# Reading a nanobody interface on an Agenet domain, one mutant at a time

The target, an Agenet domain-containing protein from flowering plants (Mesangiospermae): MGFSRGDLVEVVSKEDGFLGSYYEAIVVCQPLKKDYIVQYKTLLKDDQSDPLTEFVTHSELRPVPPEIPVSRFNLNDQVDAFGNDGWWVGRITGKIGSRYFVYFECSGDECGYFISDLRVHQDWIDGKWVCSK

The starting nanobody, our first template: QVQLVETGGGLVQAGGSLRLSCAASGNIFGIAIMGWFRQAPGKQRELVAAINDNGRIRYADSVKGRFTISRDNTKGSVYLQMNSLKPEDTAVYYCAAFWILNVEDDRTYWGRGTQVTVSS

Modelled complex:
């Protein structure tokens, strides 16, 4: 039903500027029935001193998705690309050499990634992992 | 050890405004998150608004657009501007500070609360 202290989770932001991102965090405590405090694994305070902590609701958390091993991605596959300490949802638009190019609808950017910085995109819906087509 | 003192509660007519203030004293440098919570009679305590060190803010859906939280990290103070008050906002409002050294060493501090009563 919920998360416990020490659980590794991803924060799923619904805020502008973070839409389409997942940031790994560790649950610190649960001050209210549906609310948690998390500490981000790599996202830091503005002064770069310490990991950032945040008050979040249950609906903004999900477990870390299971690994889905793939040897390659195809055109238009939905992926998460790792950058800026988080995972960002995008679609494969091409490949040149060992780099896949990923288009991010929220920003309009397109960037190249090695397969080691990509993962199959999954949604956490009603307690279940769902892959997009 | 952190102590929290709320001020600014009272009686106000529907549509009115109040501003709550909370001052933290003691070991304030470990306070990572401050917030306002409320509890109406017969109900569970609920979040009103919270703000972290980077200024990221969370509001309960029921207060979005009407309430504004702000924080002065150097003073250890947090404020709640409450506009367009409704009778259902009637509750004891608690200031909270979440002191966090690391994942295994955290403390939650609550103020004594301040009564807000909104009459129709």
């Amino acid at each position: 039903m919920g998360f416990s202290r020490g659980d590794l989770v991803e924060v799923v932001s619904k805020e502008d500027g973070f839409l389409g991102s997942y940031y790994e965090a560790i649950v610190v405590c649960q001050p209210l029935k549906k609310d948690y405090i998390v500490q981000y694994k790599t996202l830091l305070k503005d002064d770069q001193s310490d990991p950032l902590t945040e008050f979040v609701t249950h609906s903004e958390l999900r477990p870390v998705p299971p690994e889905i091993p793939v040897s390659r991605f195809n055109l238009n596959d939905q992926v998460d690309a790792f950058g800026n300490d988080g995972w960002w949802v995008g679609r494969i638009t091409g490949k040149i050499g060992s780099r896949y190019f990923v288009y991010f609808e929220c920003s309009g950017d397109e960037c190249g990634y090695f397969i080691s910085d990509l993962r199959v995109h999954q949604d956490w819906i009603d307690g279940k992992w769902v892959c997009s087509k | 050890q952190v102590q929290l003192v709320e001020t600014g509660g009272g009686l106000v007519q529907a549509g009115g405004s109040l501003r709550l203030s909370c001052a933290a004293s003691g070991n304030i440098f470990g306070i990572a998150i401050m917030g306002w919570f409320r509890q109406a009679p017969g109900k569970q305590r609920e979040l009103v608004a919270a703000i972290n060190d980077n200024g990221r803010i969370r509001y309960a859906d029921s207060v979005k657009g009407r309430f504004t939280i702000s924080r002065d990290n150097t003073k250890g103070s947090v404020y709640l501007q409450m506009n367009s008050l409704k009778p259902e906002d009637t509750a004891v409002y608690y200031c909270a500070a979440f002191w966090i050294l690391n994942v295994e060493d955290d403390r939650t501090y609550w103020g004594r609360g301040t009564q807000v009563t909104v009459s129709s």

Everything that follows was computed, structures and binding effects alike; nothing here was measured. Numbering ran sequentially along each chain.

The modelled site centered on a greasy patch of the target: Phe55, Ile37, Pro31 and Leu32. Around it sat charged residues: Arg5, Lys45, Glu54 and Glu60. On the nanobody, Ile33 in CDR1, Ala50 in CDR2 and Phe98 in CDR3 covered the patch, helped by framework residues Phe37, Arg45 and Leu47. CDR2 also supplied Asn52, Asp53, Asn54, Arg56 and Arg58, which made polar or charged contacts. Further along CDR3, Val103 and Asp106 met the target strand edge near Arg5, Ile26 and Val28.

## Mutant 1: Ala32Tyr/Phe98Gln

This double mutant underperformed the template in silico by a wide margin, so the template stood. In the template, Ala32 made only slight contact with the target's Thr53, while Phe98 lay against Pro31, Ile37 and Phe55. The mutant's modelled placement was too uncertain to read new contacts. Glutamine is polar, probably a poor match for that greasy patch, though the tyrosine edit could share the blame.

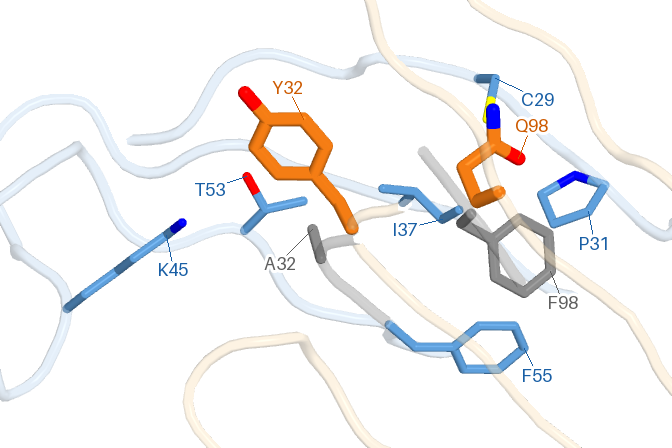
Close-up of Ala32Tyr/Phe98Gln, old side chains gray and new ones orange, with target residues including Pro31, Ile37, Thr53 and Phe55 in blue. Throughout, dashed lines are the polar contacts of just the one model drawn; the text counts only contacts that most of the models share.

## Mutant 2: Ile33Pro/Phe98Asn

Here too the mutant underperformed heavily in silico, and neither edit was kept. Ile33 had touched the target's Ile37, Thr53, Glu54 and Phe55, next to the patch under Phe98. Again the model settled on no reliable placement. Asparagine, like glutamine, is polar where the target is greasy, a likely handicap, but the proline edit was not tested apart from it.

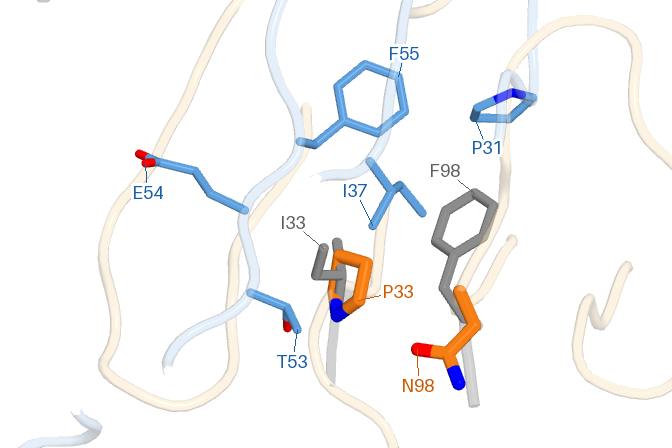
Close-up of Ile33Pro/Phe98Asn laid onto the earlier design's pose, with the target's Pro31, Ile37, Thr53, Glu54 and Phe55.

## Mutant 3: Phe98Trp

This single edit performed level with the template in silico, and the template was left unchanged. Tryptophan touched the same three target residues as phenylalanine had: Pro31, Ile37 and Phe55. Both side chains are large and aromatic, which may be why one could stand in for the other.

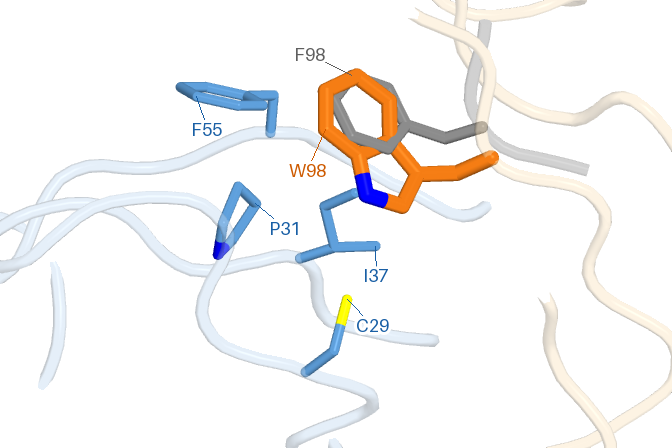
Close-up of Phe98Trp, with the target's Cys29, Pro31, Ile37 and Phe55.

## Mutant 4: Arg58Lys

The lysine mutant outperformed the template in silico and became the new template. Arg58, in CDR2, had paired its charge with the target's Glu60, hydrogen-bonded to the backbone of Phe55, and touched Phe55 and Val56. Lys58 held on to the Glu60 salt bridge and the Phe55 contact but gave up the rest. Keeping the positive charge fits a site beside Glu60; why lysine should beat arginine, the contacts did not show.

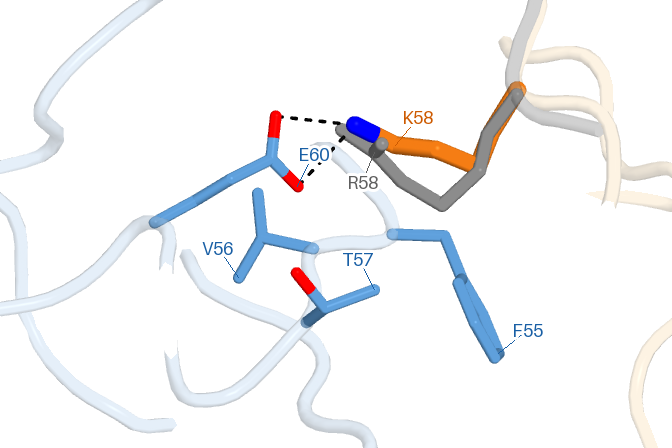
Close-up of Arg58Lys, with the target's Phe55, Val56, Thr57 and Glu60.

## Mutant 5: Ile33Arg/Val103Leu

Measured against the Lys58 template, this pair underperformed by a wide margin in silico and was dropped. Ile33 had been in contact with the target's Ile37, Thr53, Glu54 and Phe55. Val103, in CDR3, had a backbone hydrogen bond to Arg5 and touched Ile26, Val28 and Gln39. The mutant's pose could not be trusted. A charged arginine probably sat badly beside Ile37 and Phe55, although leucine's part remained unknown.

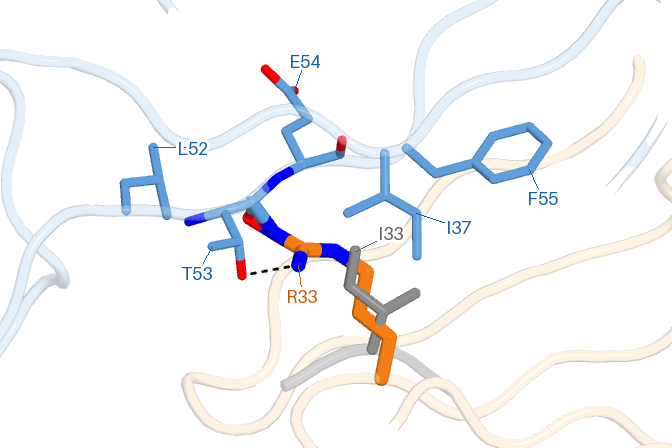
Close-up of Ile33Arg, with the target's Ile37, Leu52, Thr53, Glu54 and Phe55.

## Mutant 6: Asn52Tyr/Asp53Phe

The two neighboring CDR2 edits left the mutant far behind the template in silico, and neither went forward. Asn52 had hydrogen-bonded through its side chain to the backbone of the target's Thr53, and Asp53 had formed a salt bridge with Lys45. No dependable pose emerged for the replacements. Phenylalanine carries no charge to answer Lys45, a plausible part of the loss.

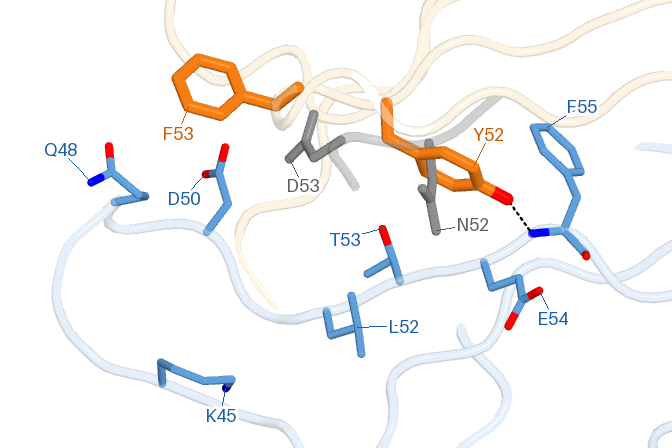
Close-up of Asn52Tyr/Asp53Phe, with target residues including Lys45, Leu52, Thr53 and Glu54.

## Mutant 7: Asn54Val/Thr108Ser

This mutant outperformed the template in silico, and both edits were carried forward. Asn54 had touched the target's Lys45, Asp46 and Leu52 and hydrogen-bonded to Asp46; Val54 kept only Lys45. Residue 108, in CDR3, had no steady target contact before or after. Elsewhere, Ala32 gained Thr53 while Phe98 lost Phe55. A shorter contact list with a better prediction is a puzzle the contacts did not solve, and the two edits were never separated.

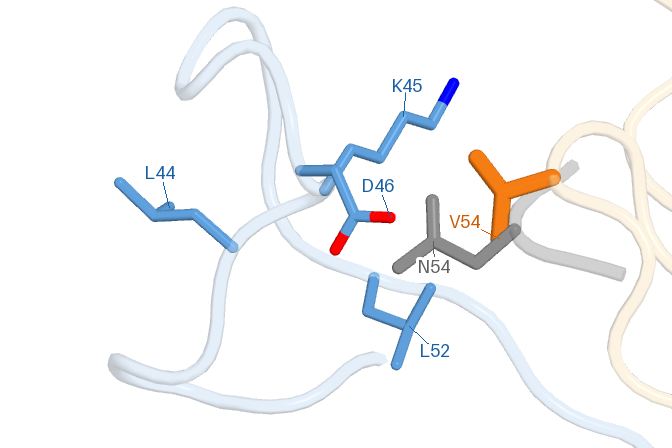
Close-up of Asn54Val, with the target's Leu44, Lys45, Asp46 and Leu52.

## Mutant 8: Ala50Gly/Lys58Thr

Against the updated template, this mutant underperformed severely in silico, and the template held. Ala50 and Lys58 had both touched the target's Phe55, and Lys58 had paired with Glu60. Gly50 and Thr58 made only marginal contact with Phe55, and the salt bridge was gone. New contacts from Leu47 to Asp35 and from Phe98 to Phe55 did not rescue the prediction. Threonine has no charge to offer Glu60, which probably hurt.

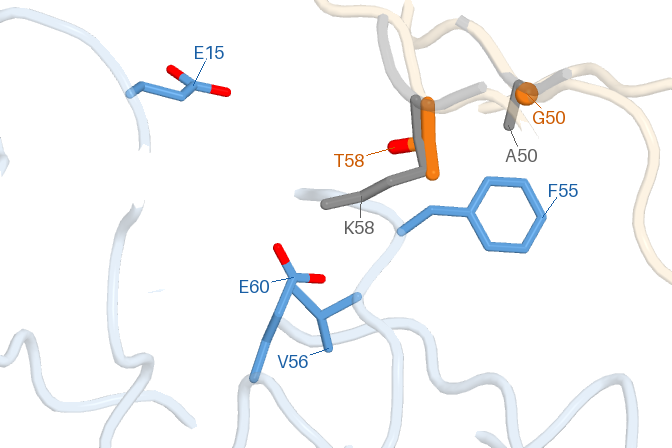
Close-up of Ala50Gly/Lys58Thr, with the target's Glu15, Phe55, Val56 and Glu60.

## Mutant 9: Ile33Phe/Val54Thr

The prediction for this pair fell far below the template's, so it underperformed in silico and was set aside. Oddly, Phe33 touched the same four target residues as Ile33, and Thr54 still met Lys45. The visible losses were elsewhere: Ala32 from Thr53, and Val103 from Ile26 and Val28. Phenylalanine is bulkier than isoleucine, so crowding is a possible cause, but not one the contacts could confirm.

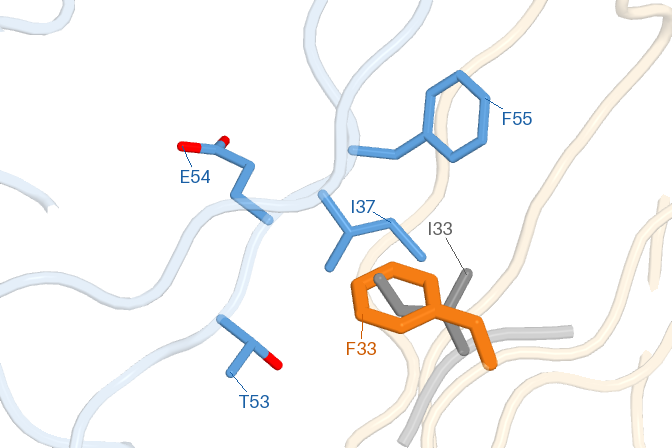
Close-up of Ile33Phe, with the target's Ile37, Thr53, Glu54 and Phe55.

## Mutant 10: Ala50Val/Phe98Ile

This one underperformed the template in silico, again by a large gap, and the template survived. Val50 still lay on the target's Phe55. Ile98 kept Ile37 but lost Pro31, while Arg56 picked up a salt bridge with Glu15. Isoleucine is greasy but not aromatic, so greasiness alone was perhaps not enough at 98; the valine edit clouds that reading.

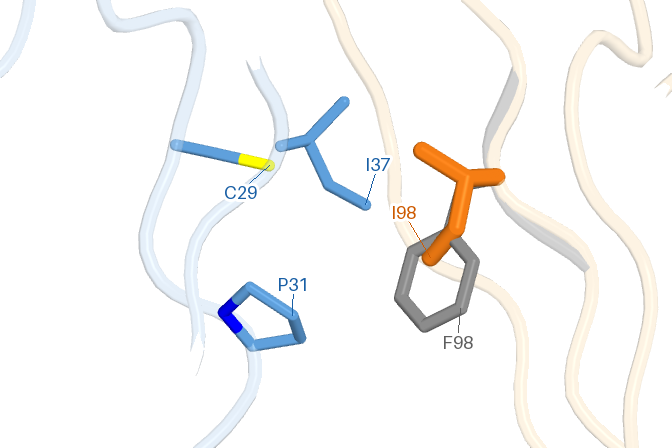
Close-up of Phe98Ile, with the target's Cys29, Pro31 and Ile37.

## Mutant 11: Asp53Phe/Arg56Tyr

With both CDR2 edits in place, the mutant underperformed drastically in silico and was not adopted. Asp53 had paired with the target's Lys45, and Arg56 with Glu54, while also touching Leu52. The model offered no placement worth reading. Neither new side chain carries a charge to restore those pairs, a likely shortcoming, though the edits' shares could not be divided.

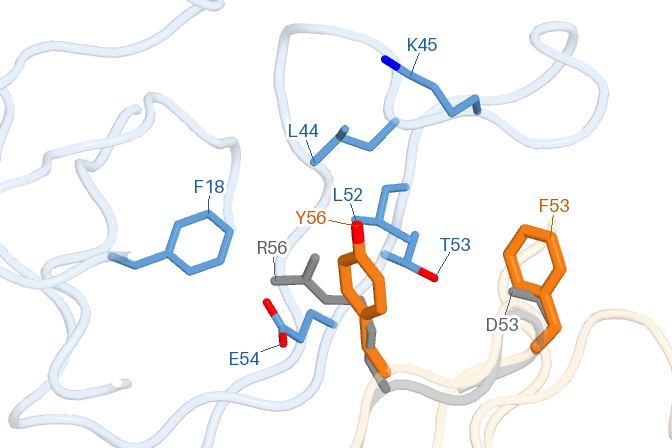
Close-up of Asp53Phe/Arg56Tyr, with target residues including Lys45, Leu52 and Glu54.

## Mutant 12: Asn52His

A lone edit, and one that underperformed the template in silico by a wide margin; asparagine stayed. Asn52 had hydrogen-bonded to the backbone of the target's Thr53. His52 bonded to the backbone of Phe55 instead and touched Glu54. Around it, Ala32 and Ile33 lost Thr53 and Arg56 lost Leu52, while Ile100 gained Ile37. Histidine is larger than asparagine, and that extra size may have disturbed its neighbors.

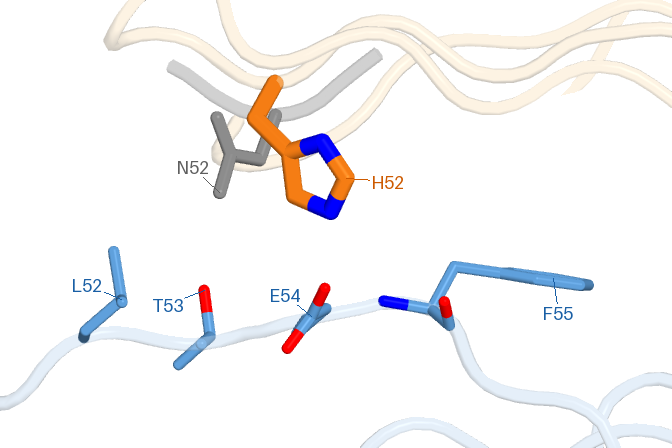
Close-up of Asn52His, with the target's Leu52, Thr53, Glu54 and Phe55.

## Mutant 13: Val103Tyr/Asp106Ser

This CDR3 pair outperformed the template in silico, and both edits entered the new template. Tyr103 kept the backbone hydrogen bond to the target's Arg5 and touched Arg5, Gly6, Ile26 and Val28. Ser106 replaced a salt bridge to Arg5 with a hydrogen bond and lost Val28 and Cys29. Leu101 gained a backbone hydrogen bond to Gln39. Tyrosine's larger surface may have repaid the lost charge pair, but the edits came together.

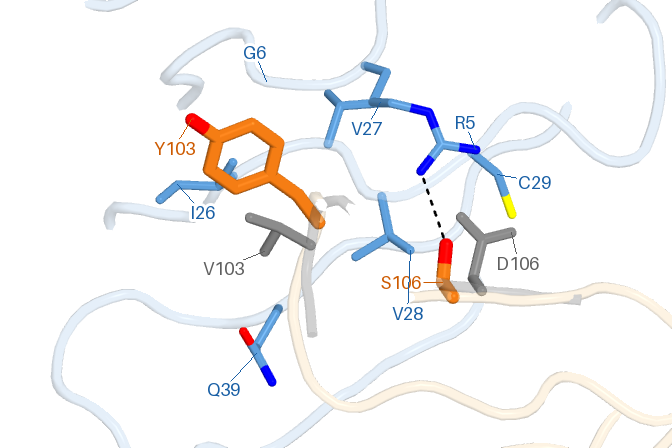
Close-up of Val103Tyr/Asp106Ser, with target residues including Arg5, Gly6, Ile26, Val28 and Gln39.

## Mutant 14: Tyr103Val/Ser106Asn

In silico this mutant neither outperformed nor underperformed the template, which therefore stayed. Val103 kept the backbone bond to the target's Arg5 but touched only Ile26. Asn106 lost the hydrogen bond to Arg5 and gained Val28. So tyrosine's wider contact was not clearly essential; asparagine may have compensated, which this pair could not settle.

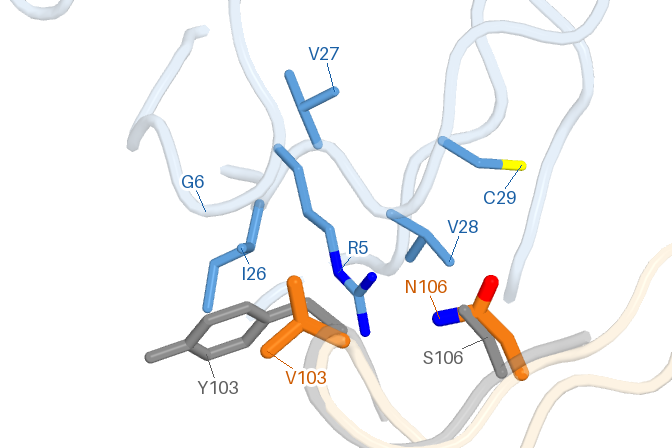
Close-up of Tyr103Val/Ser106Asn, with target residues including Arg5, Gly6, Ile26 and Val28.

## Mutant 15: Asn52Arg/Tyr103Ser

The result was a steep drop: the mutant underperformed in silico, and the template was retained. Arg52 preserved the hydrogen bond to the backbone of the target's Thr53 and added Leu52. Ser103, however, kept only Ile26, losing the backbone bond to Arg5. Ala32 and Ile33 also lost Thr53, and Val54 lost Lys45. Serine is far smaller than tyrosine and probably covered too little, with arginine's effect unresolved.

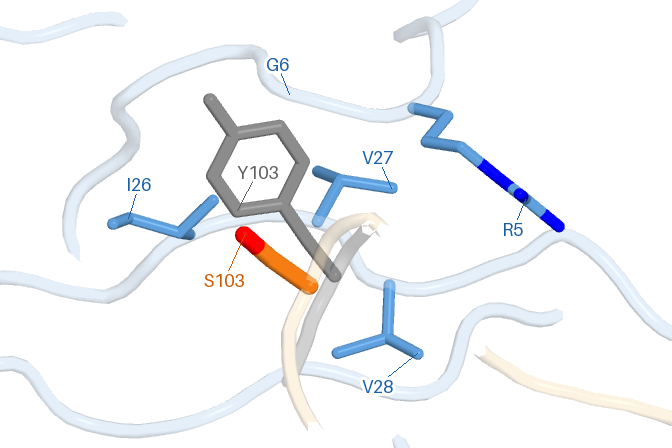
Close-up of Tyr103Ser, with the target's Arg5, Gly6, Ile26, Val27 and Val28.

## Mutant 16: Lys58Arg/Tyr103Val

This mutant underperformed the template in silico, plainly but less severely than the last, and was not kept. Arg58 retained the salt bridge to the target's Glu60 and regained the hydrogen bond to the backbone of Phe55. Val103 lost Arg5 and Gly6 as packing partners, though its backbone bond to Arg5 remained, and Leu101 lost its bond to Gln39. Valine's smaller surface may have contributed, but arginine returned alongside it.

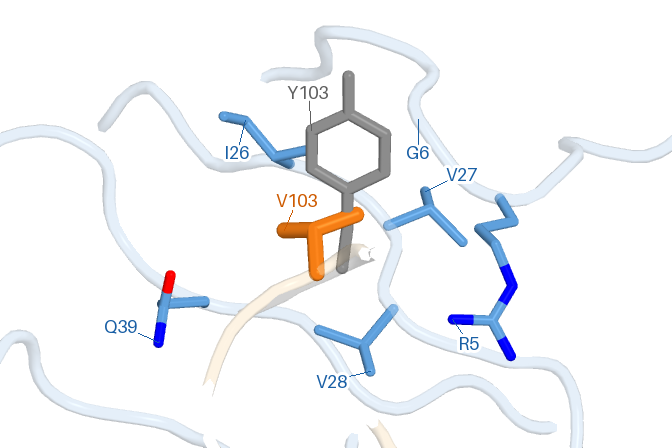
Close-up of Tyr103Val, with target residues including Arg5, Gly6, Ile26, Val28 and Gln39.

## Mutant 17: Arg56Tyr/Ile100Val

The pair matched the template in silico, and the template was unchanged. Tyr56 kept the target's Leu52 but lost the salt bridge to Glu54, and Val100 still touched Val28. Tyr103 no longer packed against Arg5. Valine resembles isoleucine in being greasy, which may explain the quiet swap at 100; the lost salt bridge brought no visible penalty in this pairing.

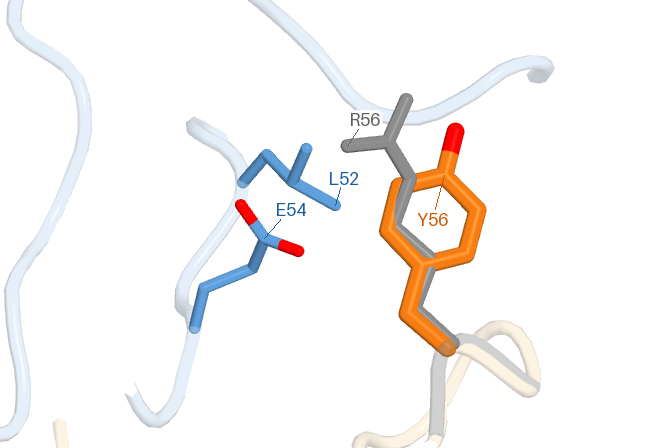
Close-up of Arg56Tyr, with the target's Leu52 and Glu54.

## The best design and what this target wants

The overall best was the template set by Val103Tyr/Asp106Ser, which also carried Arg58Lys, Asn54Val and Thr108Ser. It was predicted to be far better than the start: QVQLVETGGGLVQAGGSLRLSCAASGNIFGIAIMGWFRQAPGKQRELVAAINDVGRIKYADSVKGRFTISRDNTKGSVYLQMNSLKPEDTAVYYCAAFWILNYEDSRSYWGRGTQVTVSS

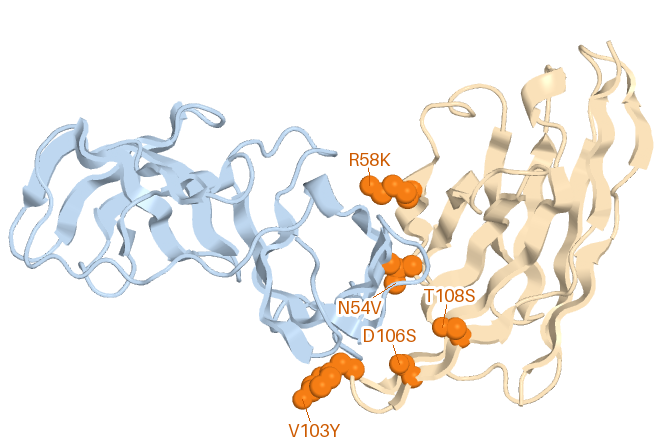
The whole final complex, target pale blue and binder pale orange, with side chains that differ from the start as orange spheres.

The predictions favored a large aromatic at binder position 98, facing the target's Pro31 and Ile37: Phe and Trp were level, while mutants with Gln, Asn or Ile fell far behind, always with a second edit. They favored Ile33 over Pro, Arg or Phe, with the same caveat.

At 52, small, polar Asn was the best choice seen; His alone was costly. At 58, a positive charge suited the target's Glu60, with Lys ahead of Arg when tested alone. Asp53, opposite Lys45, was best left acidic, since both Phe mutants collapsed, though each carried another edit. Val54 came with a gain shared with Ser108.

Along the CDR3 edge, Tyr103 with Ser106 did well, and Val103 with Asn106 equally so; Ser103 appeared in a poor pair. Position 56 looked more forgiving, as Tyr was tolerated in one pairing but not beside Phe53.

The general lesson favored by these predictions was to keep the greasy center filled, match the charges at Lys45 and Glu60, and avoid polar groups at 98 or bulk at 52. Contact counts alone were a poor guide: some gains came with fewer contacts, and one heavy loss kept nearly all of those at the edited positions.